# Sequence variants of a minibinder against acyl carrier protein

The target is acyl carrier protein from Pedobacter.

Target sequence: MPELNNTEIIELLRAKIADHVKIEIDQVDPARNLDEIGLSSLQAVIISGELEDVLEVEIDPMIMFENKTINEVAEKIMQLTNG

Starting binder sequence: SLEIKREVFELLKELLPNIKEMLREGKSIDDIIDYLKNTKSKVEEIKKKSKDKEFYSELIDELDDMIDYLKWLKKNGKEVPESELFKKHDHKNQ

Modelled complex:
């Protein structure tokens, strides 16, 4: 089970979102509203599944919809991996 | 309600791994389209049981967009890149 710190989870999210939306990772500001980045609902569910594979933890995709920013999502994911 | 959401999330989370396996097995684009149509039908049935109609309608629309993308790939003689299937695509039906 990989143990990632908060910064590593943020970078993983940035990479996945950049890849799915087809923008450069430096354009994925972790403090910016996810809605403004252009991530679709289906992409959010797919990314949550990809994160489960990497982190080996169950992730409720609702965290991608209930949280406004990558920072907030990463915080929720940290709670799952530490819980 | 929570049980219903889990059913949909599990269904959708398996899309990419299942499609990757189908591609590795040599399944056709038509086989993948049929899989997505079946998935769409299951989400439509779950939508009937849910009060969050808008959420499920958005997912259904996105599944339709993906089906349209696959049909475009087939029409244009293109292969399905595994990394492209669930990513943003600017292709329009042409």
């Amino acid at each position: 089970m990989p143990e990632l710190n908060n910064t590593e989870i943020i970078e993983l999210l940035r990479a996945k979102i950049a890849d799915h939306v087809k923008i450069e990772i430096d354009q994925v500001d972790p403090a910016r509203n996810l809605d403004e980045i252009g991530l679709s609902s289906l992409q959010a569910v797919i990314i949550s599944g990809e994160l489960e594979d990497v982190l080996e933890v169950e992730i409720d995709p609702m965290i991608m919809f209930e949280n406004k920013t990558i920072n907030e999502v990463a915080e929720k994911i940290m709670q799952l991996t530490n819980g | 309600s929570l049980e219903i959401k889990r059913e949909v999330f599990e269904l959708l989370k398996e899309l990419l791994p299942n499609i990757k396996e189908m591609l590795r097995e040599g399944k056709s684009i038509d086989d993948i389209i049929d899989y997505l149509k079946n998935t769409k039908s299951k989400v439509e049935e779950i939508k009937k049981k849910s009060k969050d109609k808008e959420f499920y309608s958005e997912l259904i629309d996105e599944l339709d967009d993906m089906i349209d993308y696959l049909k475009w790939l087939k029409k244009n003689g293109k292969e399905v890149p595994e990394s492209e299937l669930f990513k943003k695509h600017d292709h329009k039906n042409q």

All structures and the effects of all sequence changes are inferred from a model's predictions, not measured.

## 1. F9L

Binder F9, in helix 1, rests on target P61 and M62. With leucine there, the model finds the design far more likely to bind, and it becomes the incumbent. L9 keeps both contacts and adds target V45 and F65, while binder R6 settles against target D60 and M62. The smaller hydrophobic side chain probably fits this patch better than a rigid ring.

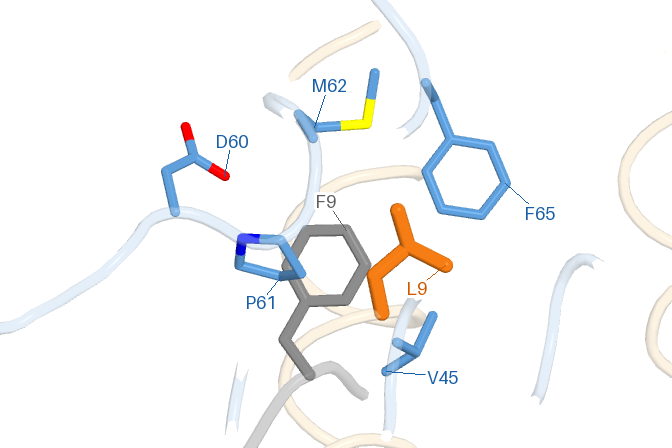
F9L near target V45, P61, M62 and F65, with the old side chain gray, the new one orange and target residues blue. Throughout, dashed lines are the polar contacts of just the one model drawn; the text follows the consensus of the predictions, so the two can differ.

## 2. K13F

Binder K13 lies against target G49, salt-bridges E52 and hydrogen-bonds to the I59 backbone. Predicted binding becomes far less likely. F13 spreads over target V45, S48, G49, E52 and P61, but wider packing apparently cannot replace lysine's polar bonds.

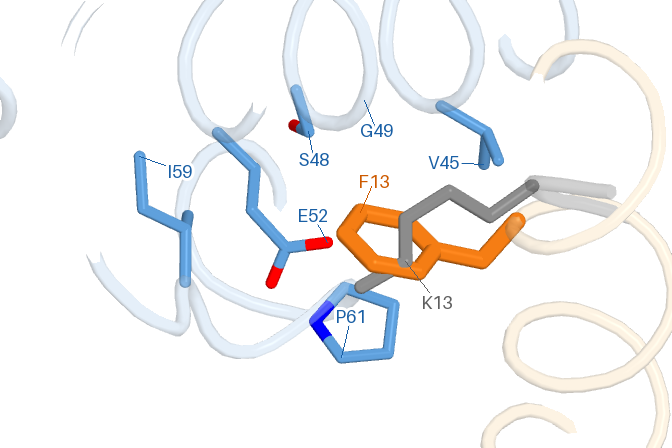
K13F beside target G49, E52 and I59.

## 3. L9Q

Binder L9 occupies the patch of target V45, P61, M62 and F65. By the model, glutamine makes binding much less likely. Q9 hydrogen-bonds to target S48 and the I59 backbone, the binder shifts, and its R6 loses a salt bridge to target D60. The amide seems to favor polar partners over the hydrophobic patch.

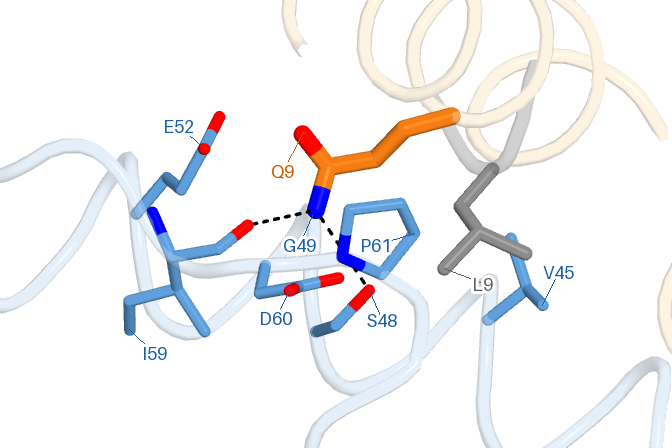
L9Q near target S48, I59 and P61, with the old binder laid onto the new pose.

## 4. E58H/K88W

Binder E58, in helix 3, hydrogen-bonds to target S41. K88, in the binder's C-terminal loop, pairs backbones with target H20 and lies along V21 and K22. This variant is modelled as far less likely to bind. H58 has no stable partner, and W88 only grazes target L42. Either loss could be responsible.

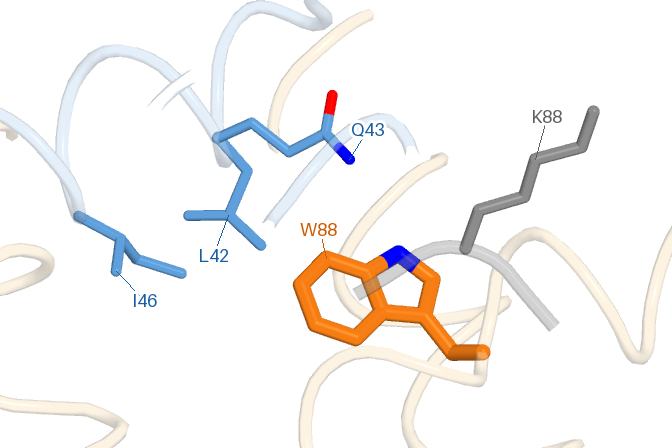
K88W near target L42, Q43 and I46, with the old binder laid onto the new pose.

## 5. R6S/K87N

Binder R6 salt-bridges target D60 and touches M62; binder K87 salt-bridges target D19 and touches H20 and K22. The predicted chance of binding falls sharply. S6 hardly reaches the target, and N87 hydrogen-bonds to target H20. Losing both salt bridges is a plausible cause, though their effects cannot be separated here.

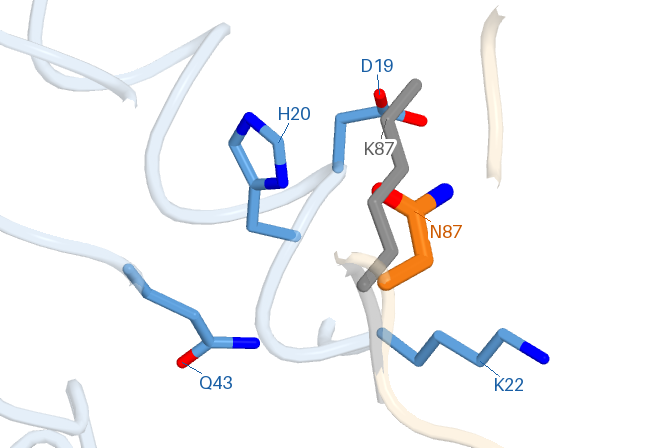
K87N beside target D19, H20 and K22.

## 6. E62Y

Binder E62, in helix 3, hydrogen-bonds to the backbone of target S41 and L42 at the start of a helix. The model rates tyrosine far less likely to support binding. Y62 retains only packing on target L42, and binder F86 loses its backbone bond to target Q43. The ring probably adds awkward bulk while giving up the carboxylate's bonds.

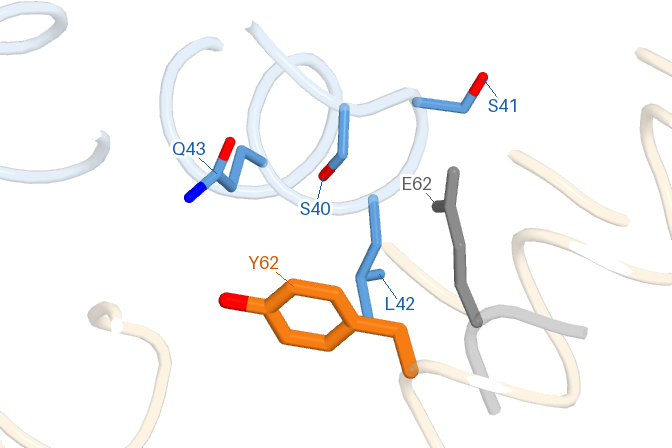
E62Y near target S41, L42 and Q43.

## 7. E58T/E62L

Both binder glutamates hydrogen-bond to target S41, and E62 also bonds to the backbone of target L42. Binding is computed to be much less likely. The model cannot place this variant with confidence, so there are no reliable contacts to explain the result.

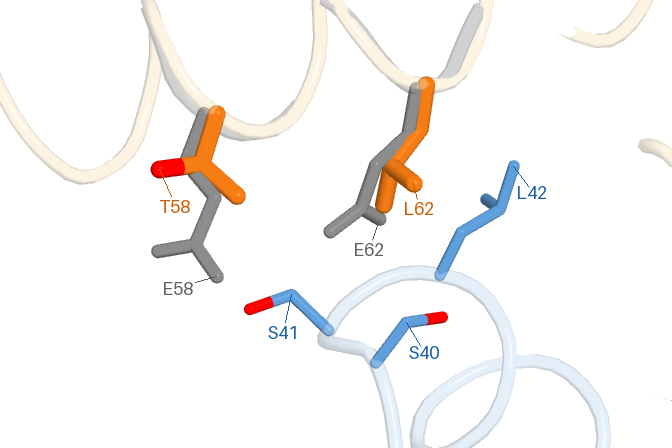
E58T/E62L near target S40, S41 and L42, with the variant laid onto the earlier pose.

## 8. E62T

This substitution replaces only binder E62, the partner of the target S41 and L42 backbone. The modelled likelihood of binding drops steeply. T62 touches target L42 without those hydrogen bonds, and binder E58 stops packing on target S41. A short, branched side chain may take up room without reaching the backbone.

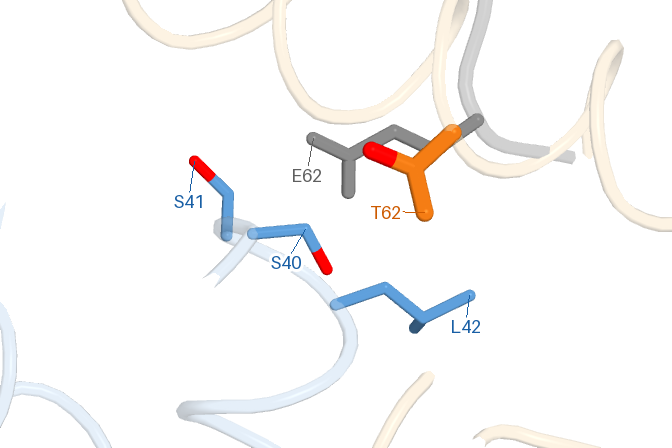
E62T beside target S40, S41 and L42.

## 9. R6P

Binder R6 reaches from helix 1 to target D60 and M62. Proline leaves the design far less likely to bind, by the model. P6 makes no lasting contact, and binder L9 loses target V45 and F65. Besides removing the salt bridge, proline may distort the helix.

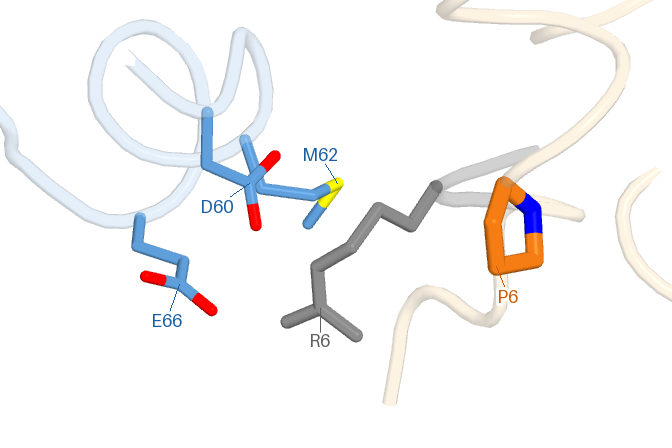
R6P near target D60, M62 and E66.

## 10. K87E

Binder K87 pairs with target D19 but also sits near the positive target K22. Reversing its charge makes predicted binding much less likely. E87 salt-bridges target K22 and leaves D19 and H20. The exchange may be poor because binder E84 already pairs with that lysine.

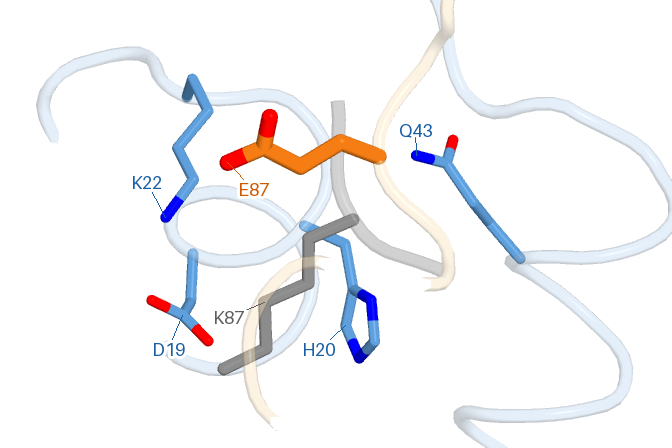
K87E beside target D19, H20 and K22.

## 11. E84R/F86D

Binder E84 salt-bridges target K22, while binder F86 covers target L42 and I46. The model judges the variant far less likely to bind. R84 pairs with target D19 and D86 hydrogen-bonds to target H20, but binder K88 loses its backbone pairing. Placing a carboxylate against target I46, or arginine near target K22, could also contribute.

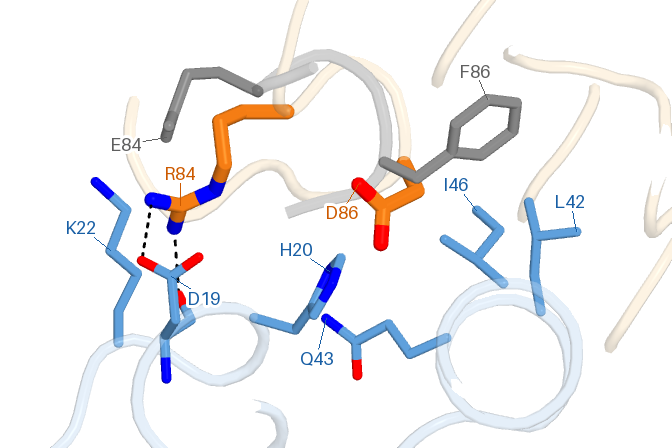
E84R/F86D among target D19, H20, K22, L42 and I46.

## 12. E10K/E62G

Binder E10 touches target P61 close to the like-charged D60, and binder E62 holds the backbone of target S41 and L42. The pair makes binding more likely in the model, and both substitutions join F9L in the incumbent. K10 and G62 scarcely touch the target, but binder L63 now meets target L42 and binder K13 meets target P61. Relief of charge repulsion, room for closer packing, or both may outweigh the lost hydrogen bonds; neither substitution is tested alone.

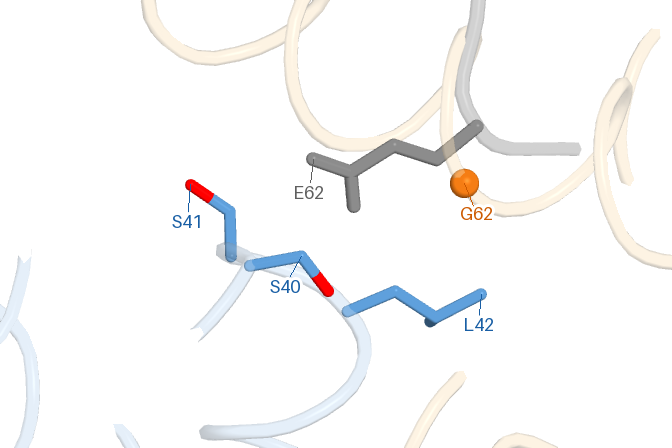
E62G beside target S40, S41 and L42.

## 13. R6D/F86L

Binder R6 pairs with target D60, and binder F86 packs against target L42 and I46. Predicted binding is far less likely than for the incumbent. L86 preserves that packing and the backbone bond to target Q43, whereas D6 has no steady partner. The lost salt bridge is a natural suspect, but a cost from L86 cannot be excluded.

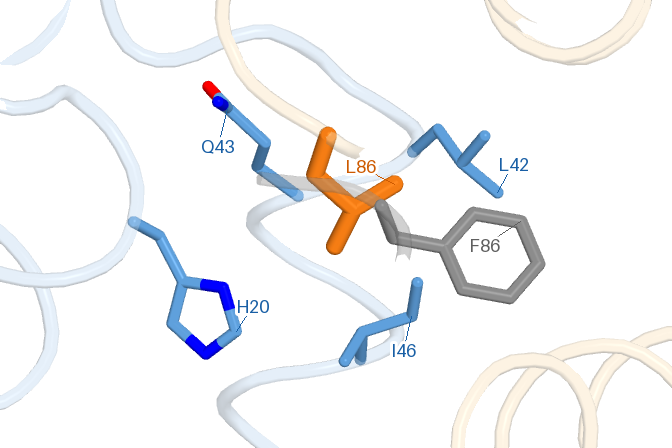
F86L near target L42, Q43 and I46.

## 14. L59A

Binder L59, in helix 3, leans on target S41. Trimming it greatly lowers the modelled chance of binding. A59 makes no stable contact, and binder L63 loses target L42. Leucine's bulk probably helps seat this helix on the target.

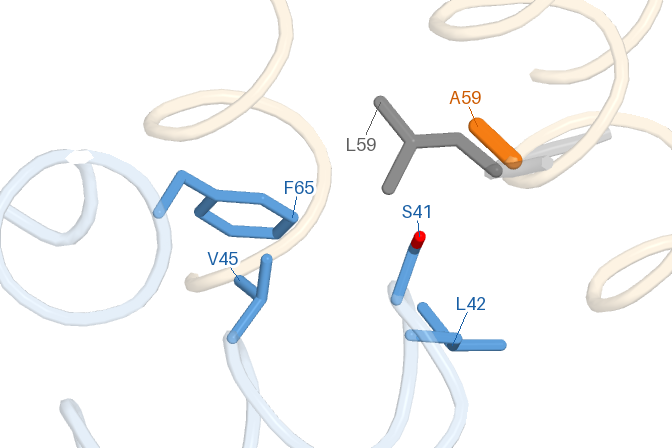
L59A near target S41, L42, V45 and F65.

## 15. L9A

In the incumbent, binder L9 touches target P61, M62 and F65. The model finds the alanine variant about as likely to bind, and L9 stays. A9 contacts target V45 and P61, while binder K5 picks up target M62. With neighbors apparently compensating, a small nonpolar residue is tolerated better here than an aromatic or polar one.

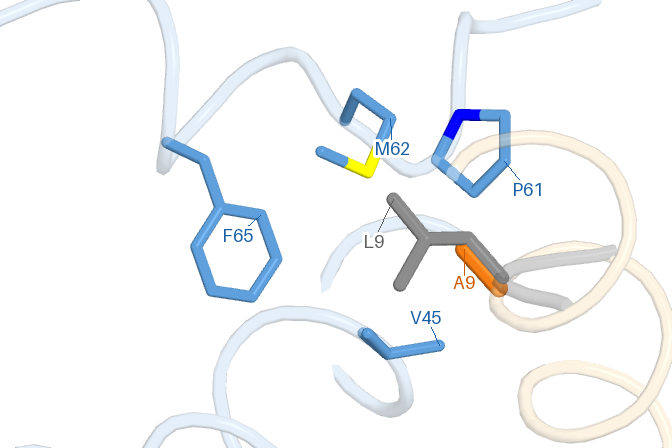
L9A among target V45, P61, M62 and F65.

## 16. L59S/K88E

Binder L59 contacts target S41, and binder K88 runs along target H20, V21 and K22. Together the substitutions make binding much less likely, by the model. S59 just brushes target S41, and E88 does the same at target Q43. Binder L63 and E84 also lose their partners, suggesting that both helix 3 and the loop loosen.

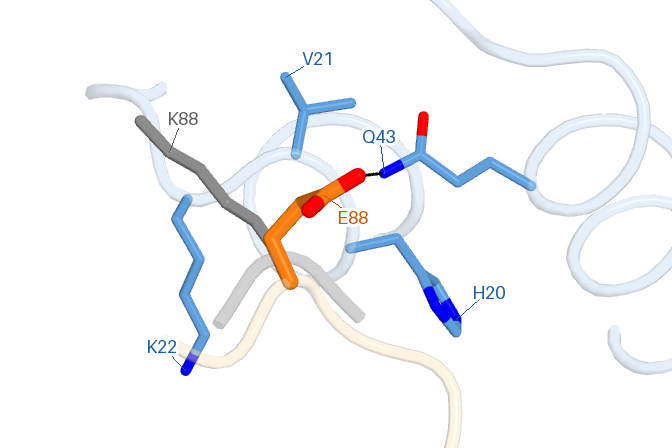
K88E near target H20, V21, K22 and Q43.

## 17. G62M/E84T

Binder G62 makes only glancing contact with target L42, and binder E84 salt-bridges target K22. The computed likelihood of binding falls a long way. M62 packs against target S40 and L42, binder L63 loses its contact there, and T84 has no regular partner. Renewed bulk at position 62, the missing salt bridge, or both may account for this.

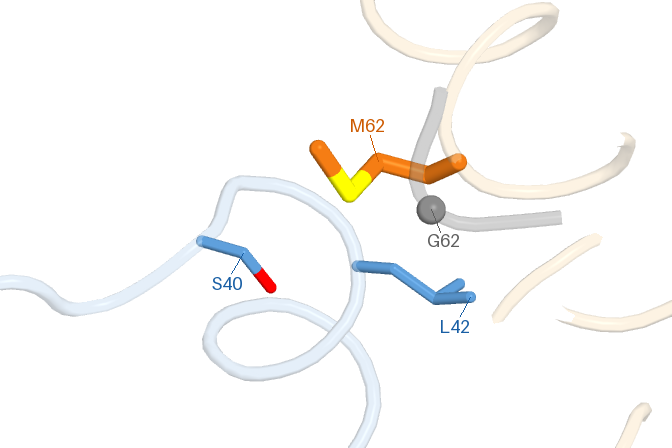
G62M beside target S40 and L42.

## 18. F55V/F86W

Binder F55, in helix 3, meets target F65, while binder F86 sits on target L42 and I46. This variant is predicted to be far less likely to bind. V55 hardly reaches target F65. W86 keeps target I46 and hydrogen-bonds to H20, but gives up L42 and the backbone bond to Q43. One side chain may be too small, the other too large, or both.

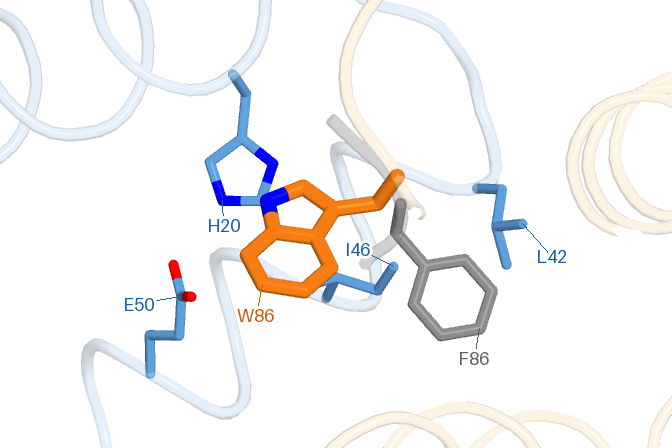
F86W near target H20, L42, I46 and E50.

## The best design and what the target wants

Variant 12, carrying F9L/E10K/E62G, is the best overall and is modelled as far more likely to bind than the start.

Final binder sequence: SLEIKREVLKLLKELLPNIKEMLREGKSIDDIIDYLKNTKSKVEEIKKKSKDKEFYSELIDGLDDMIDYLKWLKKNGKEVPESELFKKHDHKNQ

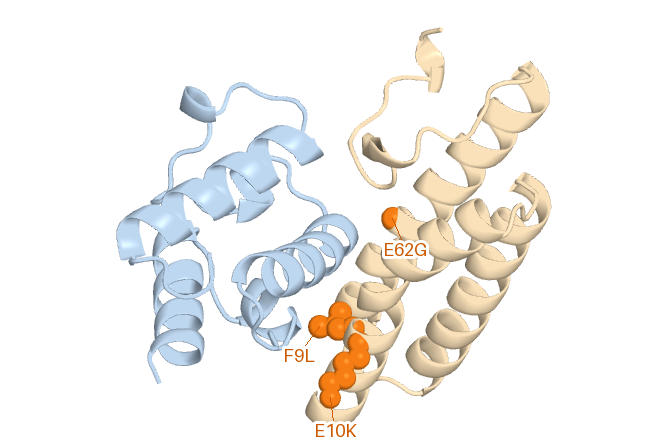
The final complex, with the target pale blue, the binder pale orange and side chains that differ from the start as orange spheres.

On binder helix 1, the predictions favor leucine or alanine at position 9, facing the hydrophobic patch around target P61, over phenylalanine or glutamine. Positive residues flank it: binder R6 for target D60, and binder K13 for target E52 and the I59 backbone. Proline at 6 and phenylalanine at 13 are disfavored.

On helix 3, they favor leucine at 59 against target S41. The best design also keeps binder F55 on target F65, binder E58 on target S41 and binder L63 on target L42, though none is tested alone. At position 62, glutamate fares better than tyrosine or threonine, and glycine combined with binder K10 fares better still. Side chains that fill this space without bonding to the target backbone appear best avoided.

In the loop, the predictions favor binder K87 for target D19 over a reversed charge. Paired substitutions also support keeping binder E84 for target K22, binder F86 on target L42 and I46, and binder K88 along target H20 to K22. Across the interface, a new contact seldom makes up for a lost salt bridge or for a polar group placed on a hydrophobic patch.